The site considered here, on a ribosome hibernation promoting factor from Planctomycetota, poses a problem of mixed chemistry. Helices, strands and loops bring aromatic and aliphatic side chains close to charged groups and exposed backbone, so a binder must cover nonpolar surface without stranding polar atoms away from water. The starting binder is an 82-residue helical minibinder.

Target sequence: MQVTVSARHMEVSQKLREYAEEKAQKFPHFYDRVLSAEIVFDVEGIRHRCDIIVRGDHHTTFVAKEEHENPYAAFDAAEKDLERQLNRHKERHRNRKHPGMDGSPGGA

Starting binder sequence: MSKTLRNLKSVLAYAEARDIPKIKATAKLIGKAAEKTDDQLEKWTLGYVYHLGEEYNGDERQLKTLLHATKNAIRYMERKEA

Predicted complex (target, then binder):
């Protein structure tokens, strides 16, 4: 899986880059068809932003955007949001392939 | 005022003066404080300042980032200690 880390209006320290890259390598664990992750840090005033864009096969795209006063915390929140999205997508894919004999039809 | 908060304020002053040796020496003390705390947000906040100070080589974009991170860490520590 390809991982890129970039920033606007700030420098990304080597340690922050390494942390983000290491965490992003686990995205395929939650959904094994991910192909890439793009991680973008930014800062405006006291607020750091972290945007994570994960792309999978068949033009799937997952986006998380979080803010915090600390860039590690913004990234951690965005990464956790991505985990939830990827796991939910995996569950939907599994449910379509094997909807279950008495499973919930996915209401509404 | 805690030792960590004093050291953060010193990093801020040294960064404004562009005193690279003093920035790095004081950032190392901030890194040691980050190692001692069990609070993950404190570890990240102090660790970020430490690593930026260690990597600082006189570049103005690095300086801007270091100044911003140090001010945020001061604000965080003041709230935590209040």
């Amino acid at each position: 899986m390809q991982v890129t880390v970039s920033a606007r209006h700030m420098e990304v320290s080597q340690k922050l880059r390494e942390y983000a890259e290491e965490k992003a390598q686990k995205f395929p664990h939650f959904y094994d068809r991910v192909l890439s992750a793009e991680i973008v840090f930014d800062v405006e005033g006291i607020r750091h932003r972290c945007d994570i864009i994960v792309r999978g096969d068949h033009h799937t795209t997952f986006v998380a955007k979080e803010e915090h006063e600390n860039p590690y915390a913004a990234f951690d929140a965005a990464e956790k949001d991505l985990e939830r999205q990827l796991n939910r997508h995996k569950e939907r894919h599994r449910n379509r392939k094997h909807p279950g004999m008495d499973g919930s039809p996915g209401g509404a | 005022m805690s030792k960590t908060l004093r050291n953060l304020k010193s990093v801020l002053a040294y960064a404004e003066a562009r005193d690279i040796p003093k920035i790095k020496a004081t950032a190392k003390l901030i890194g040691k404080a980050a190692e001692k705390t069990d609070d993950q947000l404190e570890k990240w906040t102090l660790g970020y300042v430490y690593h930026l100070g260690e990597e600082y080589n006189g570049d103005e974009r690095q300086l801007k980032t270091l100044l911003h991170a140090t001010k945020n860490a001061i604000r965080y520590m003041e709230r935590k200690e209040a």

All structures and binding outcomes described here are computational predictions, not measurements. Each design is made from, and compared with, the best binder so far, termed the incumbent.

## Design 1: Tyr48→Phe

With Tyr48→Phe, the binder likely ranks above the starting design. In binder helix 3, tyrosine rests against target Pro71 and Tyr72. Phenylalanine keeps both and also reaches target Ser13, while binder Thr45 gains a hydrogen bond to target Asn70. Removing the hydroxyl may let the ring settle more comfortably on a largely nonpolar patch. The substitution is carried forward.

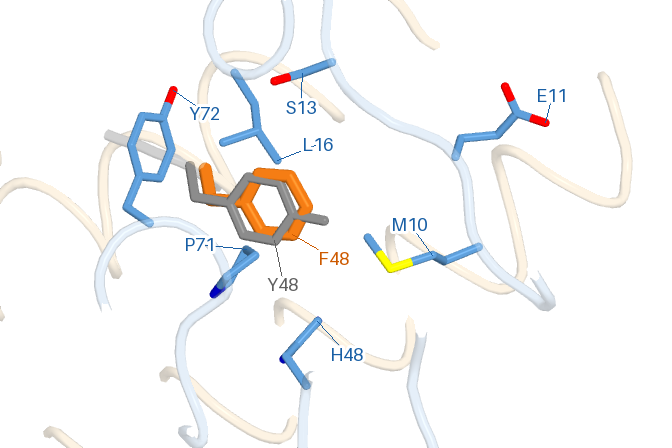
Tyr48→Phe near target Ser13, Pro71 and Tyr72, with the old side chain gray, the new one orange and target residues blue. Throughout, dashed lines are the polar contacts of just the one model drawn; the text goes by what most predictions agree on, which may be fewer bonds.

## Design 2: Thr65→Trp

The Thr65→Trp variant's predicted affinity falls sharply. Threonine, in binder helix 4, lies against target Glu11 and hydrogen-bonds to its backbone. With tryptophan, the binder cannot be placed reliably on the target. A bulky indole probably fails to fit where a small hydroxyl-bearing residue approaches the loop so closely, and Thr65 stays.

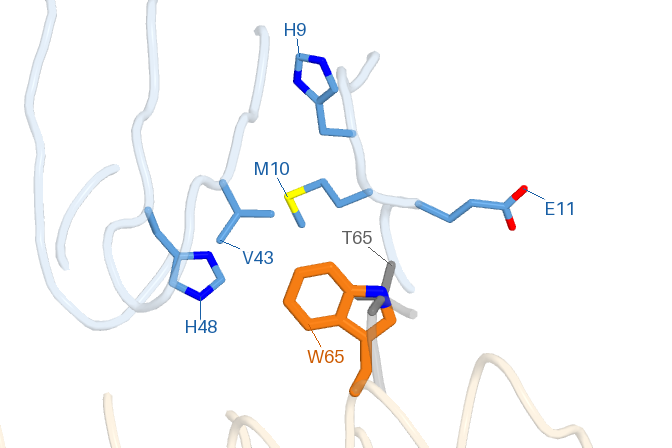
Thr65→Trp beside target His9, Met10, Glu11 and Val43.

## Design 3: Glu55→Lys

For Glu55→Lys, the prediction is greatly reduced binding. The helix 3 glutamate touches target Ser13 and Gln14 and hydrogen-bonds to the backbone of the latter; the lysine variant yields no dependable complex. Backbone amides at the start of a helix suit a carboxylate acceptor, a role that lysine cannot fill, which may explain the loss. The incumbent stands.

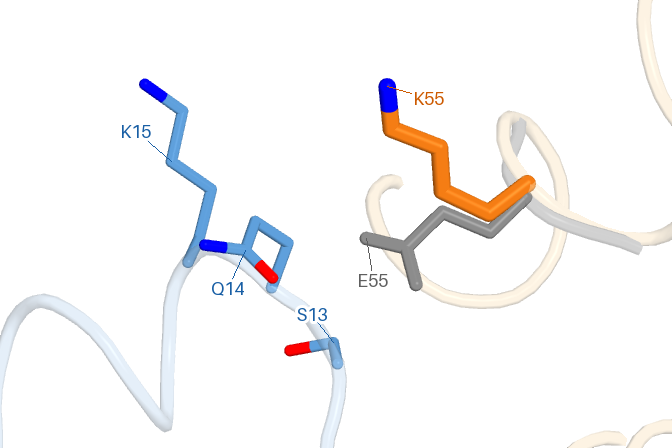
Glu55→Lys, superimposed on the earlier design's pose, with target Ser13, Gln14 and Lys15.

## Design 4: Thr45→Leu/His68→Ile

Against the target, the Thr45→Leu/His68→Ile form is predicted to perform better than the incumbent. In binder helix 3, Leu45 replaces a hydrogen bond to target Asn70 with packing against it. In helix 4, binder His68 contacts target Val43, Gly45 and Ile46 and bonds to the Gly45 backbone, whereas isoleucine keeps only Val43. Binder Gln62 also comes against target Glu11.

Nonpolar packing may be worth more here than the surrendered hydrogen bonds, although neither substitution can be credited separately. Both are carried forward.

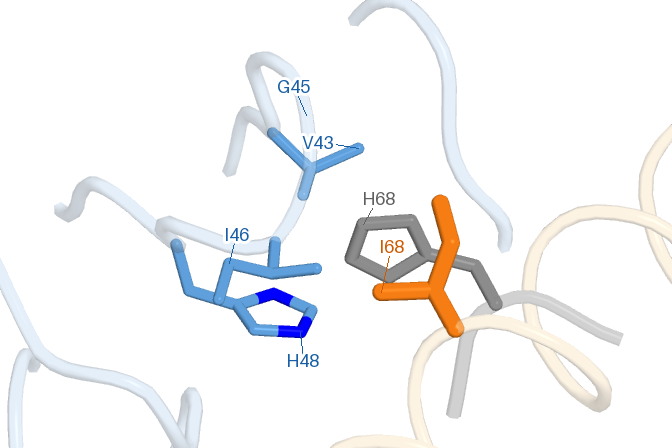
His68→Ile with target Val43, Gly45 and Ile46.

## Design 5: Trp44→Gln

After Trp44→Gln, the computed affinity is lower. The helix 3 tryptophan covers target Tyr72, Ala73 and Asp76, and a backbone hydrogen bond links it to target Asn70. Glutamine still meets Tyr72 and Ala73, but loses the Asn70 link and hydrogen-bonds to Asp76 instead of packing there. The new bond apparently does not repay the loss of the broad indole surface, so Trp44 remains.

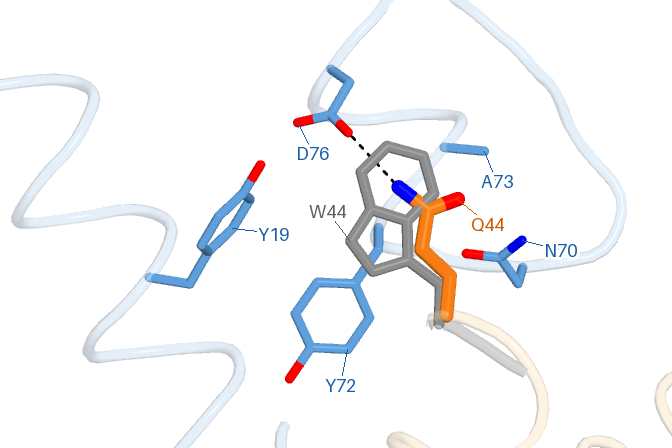
Trp44→Gln among target Asn70, Tyr72, Ala73 and Asp76.

## Design 6: Trp44→Lys

With Trp44→Lys, the binder likely ranks far below the incumbent. Lysine preserves the backbone bond to target Asn70 and the contacts with Tyr72 and Ala73, and exchanges packing on Asp76 for a salt bridge. Binder Leu45 additionally touches target Glu69. As with glutamine, a flexible polar chain seems a poor replacement for the ring, and partly burying a charge may add to the cost. The variant is discarded.

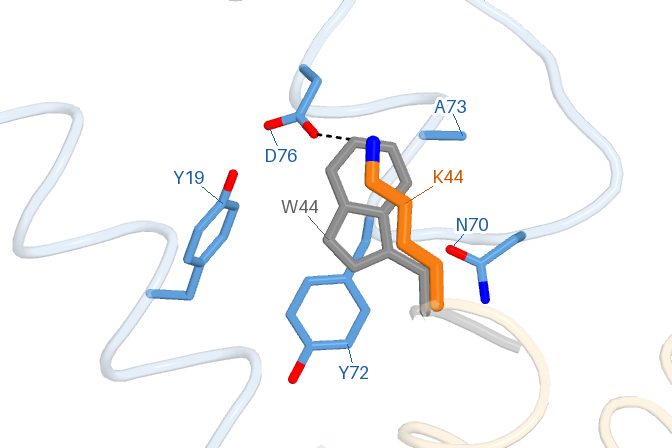
Trp44→Lys with target Asn70, Tyr72, Ala73 and Asp76.

## Design 7: Arg61→Lys

The Arg61→Lys variant's predicted affinity is essentially maintained. From binder helix 4, arginine hydrogen-bonds to the backbone of target Ala7 and Met10, lies along Met10 and Glu11, and forms a salt bridge with Glu11. Lysine simply packs against target His9, Met10 and Glu11, and binder Glu55 loses its packing on target Gln14. The arginine's specific polar bonds thus appear dispensable when another long cationic chain takes its place. With no gain, Arg61 is retained.

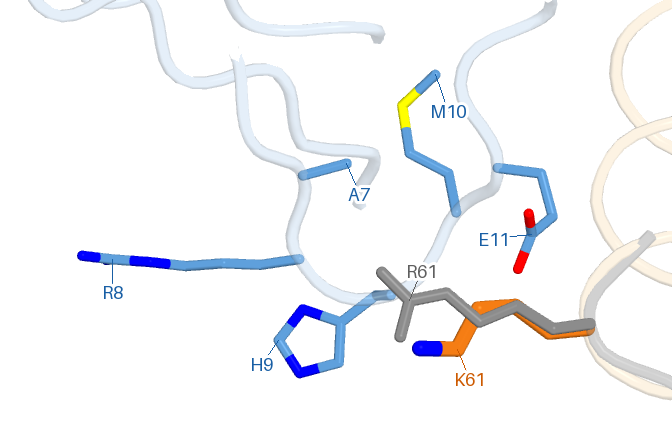
Arg61→Lys alongside target Ala7 through Glu11.

## Design 8: Leu52→Tyr/Arg61→Ile

For Leu52→Tyr/Arg61→Ile, the prediction is much weaker binding. Binder Leu52, in helix 3, only grazes target Glu11 and Ser13, while Arg61 engages target Ala7, Met10 and Glu11. No trustworthy bound arrangement emerges for the variant. Tyrosine may crowd the loop, and isoleucine lacks arginine's reach and charge, but the two effects cannot be separated. Neither substitution is kept.

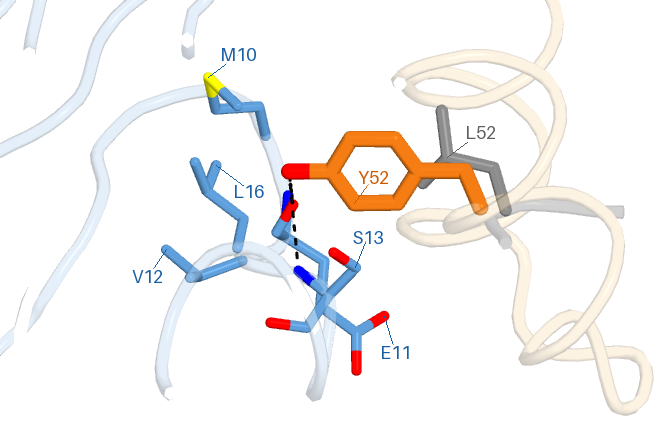
Leu52→Tyr near target Glu11, Val12, Ser13 and Leu16.

## Design 9: Asn72→Leu

Against the target, the Asn72→Leu form is expected to perform far worse than the incumbent. The asparagine, in binder helix 4, bridges the backbones of target Ile46 and Glu69 through hydrogen bonds and rests against Glu69. The variant's binding mode is uncertain. Leucine is similar in size but has no polar side-chain atoms, which points to the amide's bonds as the important feature. Asn72 stays.

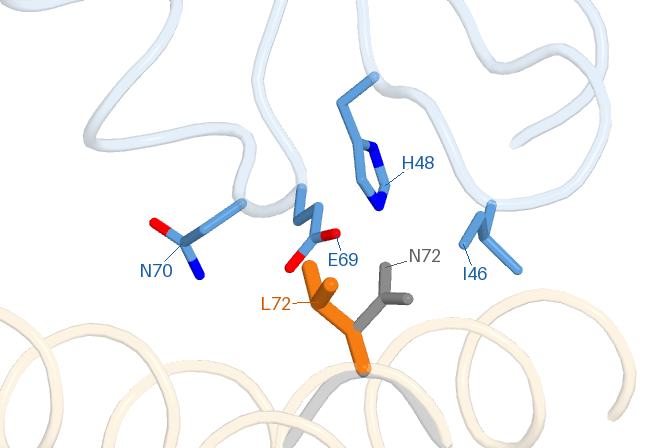
Asn72→Leu, overlaid on the earlier design's pose, with target Ile46, Glu69 and Asn70.

## Design 10: His51→Glu

After His51→Glu, the modelled affinity is higher. Histidine, in binder helix 3, contacts only target Lys15. Glutamate keeps that contact and both touches and hydrogen-bonds to target Ser13 and Tyr72, although binder Glu55 no longer packs against target Gln14. A carboxylate plausibly suits this cluster of hydroxyl donors beside a positive charge. The variant becomes the incumbent.

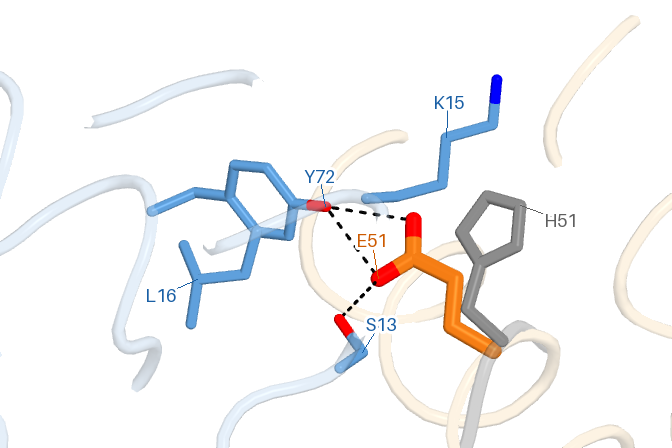
His51→Glu with target Ser13, Lys15 and Tyr72.

## Design 11: Phe48→His

With Phe48→His, the binder likely ranks below the incumbent. Phenylalanine now sits against target Leu16, Pro71 and Tyr72. Histidine loses Leu16, and binder Glu51 loses its packing against target Ser13. Taken with the original tyrosine, this suggests that the patch prefers a wholly nonpolar ring, and Phe48 is retained.

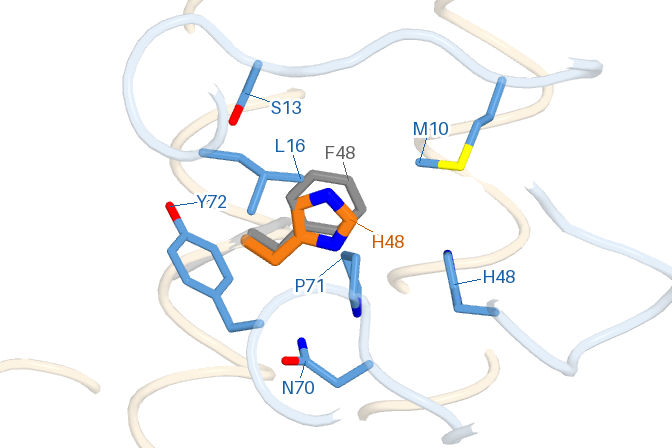
Phe48→His among target Leu16, Pro71 and Tyr72.

## Design 12: Arg75→Pro

The Arg75→Pro variant's computed affinity is about unchanged. Arginine, late in binder helix 4, leans on target Ile46. Proline makes no persistent contact, and the salt bridge from binder Arg79 to target Glu69 also disappears. Both interactions seem peripheral, though the contacts do not explain why a residue that usually disrupts helices is tolerated. The substitution is not adopted.

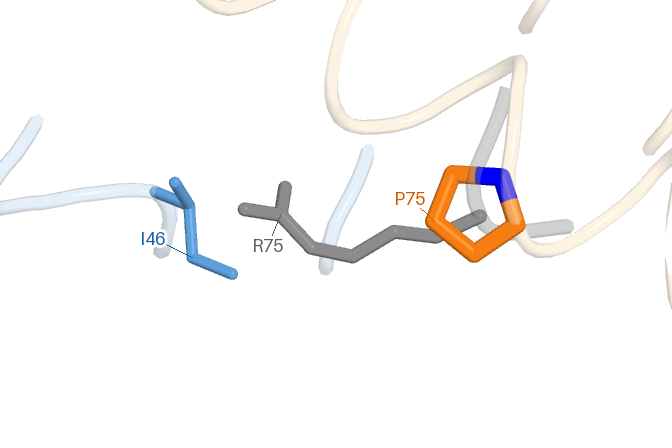
Arg75→Pro beside target Ile46.

## Design 13: Asp59→His/Thr65→Asn

For Asp59→His/Thr65→Asn, the prediction is a large loss of binding. Asp59, in a binder loop, sits near the like charge of target Glu11, while histidine has no lasting contact. Binder Asn65 touches target Met10 but lacks threonine's bond to the Glu11 backbone. Elsewhere, binder Phe48 and Glu51 lose packing on target Leu16 and Ser13, respectively, and binder Arg61 loses its bond to target Ala7.

Any relief of repulsion is apparently outweighed. A need for threonine would agree with design 2, but this pair does not isolate it. Both substitutions are dropped.

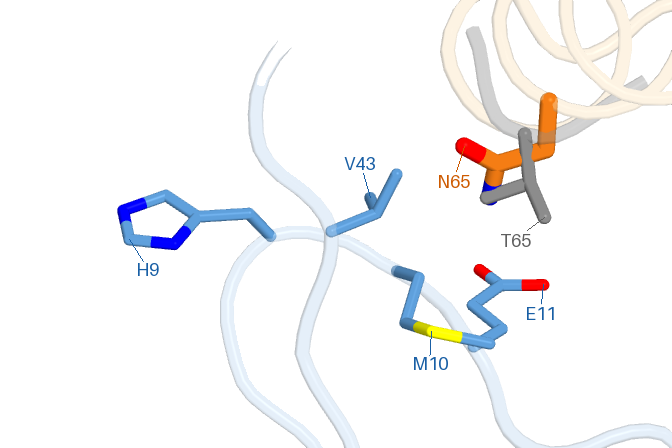
Thr65→Asn with target His9, Met10 and Glu11.

## Design 14: Asn72→Arg

Against the target, the Asn72→Arg form is predicted to fare much worse than the incumbent. As with leucine, no reliable complex is obtained. Arginine can donate hydrogen bonds, yet is probably too long to reproduce asparagine's bridge between the target Ile46 and Glu69 backbones. The position appears to need compactness as well as polarity, and Asn72 again stays.

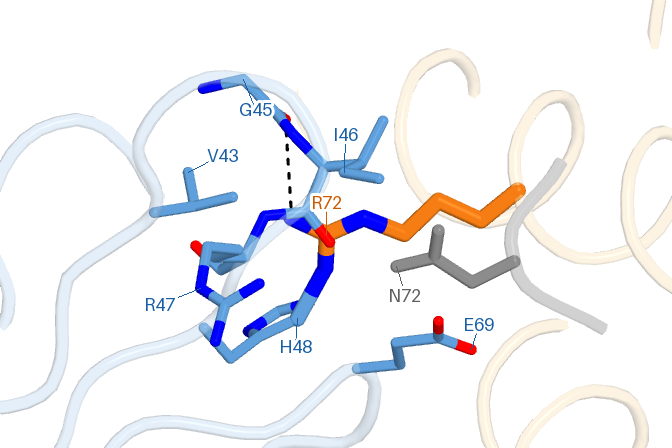
Asn72→Arg near target Ile46, Arg47 and Glu69.

## Design 15: Leu41→Tyr

After Leu41→Tyr, the expected affinity is about the same. Leucine, in binder helix 3, contacts target His68. Tyrosine keeps this contact, adds a hydrogen bond to it and reaches target Ala73, while binder Arg79 loses its salt bridge to target Glu69. These changes may offset one another or simply matter little. The incumbent keeps Leu41.

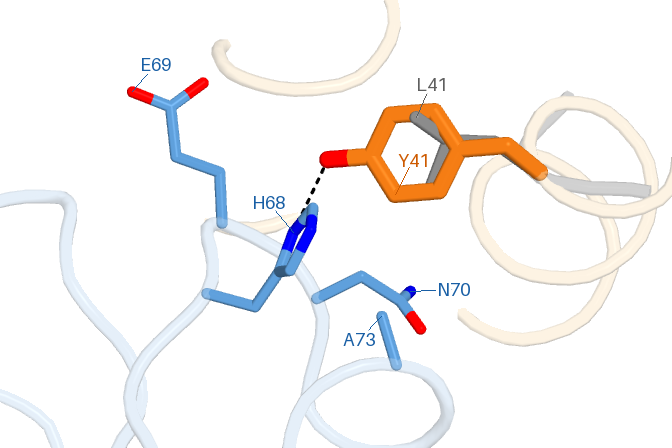
Leu41→Tyr with target His68, Glu69 and Ala73.

## Design 16: Asn7→Asp

With Asn7→Asp, the binder likely ranks alongside the incumbent. Neither side chain, in binder helix 1, makes sustained contact with the target, so the added charge is presumably too remote to matter. The substitution is not carried forward.

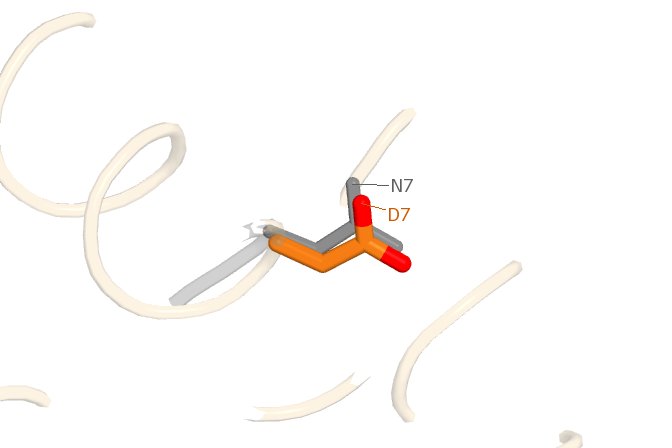
Asn7→Asp, with no target residue near enough to be drawn.

## Design 17: Leu41→Arg/Arg61→Trp

The Leu41→Arg/Arg61→Trp variant's predicted affinity drops steeply. Binder Arg41 trades contact with target His68 for a salt bridge to Glu69. Binder Trp61 lies against target His9 and Glu11, without arginine's backbone bonds or salt bridge. Binder Trp44 shifts its packing from target Asp76 to Asn70, and binder Thr65 gains target Met10, but binder Leu45 and Phe48 part from target Asn70 and Tyr72, respectively.

Because lysine at position 61 forgoes the same polar bonds without penalty, disturbed central packing or the lost charge there is a likelier cause. Neither substitution can be blamed alone, and neither is kept.

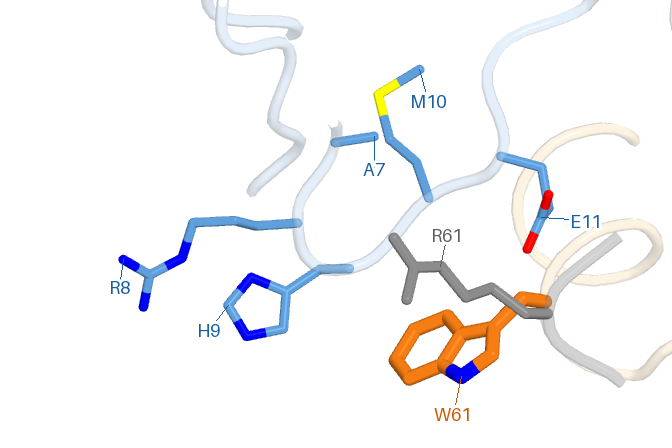
Arg61→Trp alongside target Ala7 through Glu11.

## The resulting binder

The best binder overall is design 10, which carries Thr45→Leu/Tyr48→Phe/His51→Glu/His68→Ile. It is predicted to bind far better than the starting design, and its interface is modelled with confidence.

Final binder sequence: MSKTLRNLKSVLAYAEARDIPKIKATAKLIGKAAEKTDDQLEKWLLGFVYELGEEYNGDERQLKTLLIATKNAIRYMERKEA

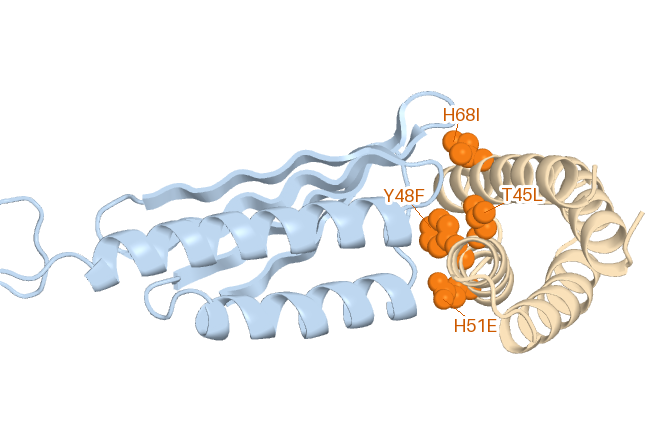
The final complex, with the target pale blue, the binder pale orange and side chains that differ from the start as orange spheres.

The predictions favor an aromatic center on binder helix 3, with Trp44 spread over target Tyr72, Ala73 and Asp76, and Phe48 against target Leu16, Pro71 and Tyr72. Beside it, they favor carboxylates at binder positions 51 and 55, the first bonding to target Ser13 and Tyr72 and the second to the target Gln14 backbone. Aliphatic residues at binder positions 45 and 68 are favored as a pair, facing target Glu69 and Asn70 and target Val43 and Ile46, respectively.

On binder helix 4, the preference is for compact polar residues that bond to target backbone: Thr65 at Glu11, and Asn72 between Ile46 and Glu69. Binder position 61 accepts either arginine or lysine, while positions 7, 41 and 75 tolerate the single substitutions examined without benefit. The predictions argue against polar replacements for the central aromatics, charge reversal at position 55, bulk at position 65, and nonpolar or long side chains at position 72. They also disfavor gaining a hydrogen bond or salt bridge at the expense of aromatic packing.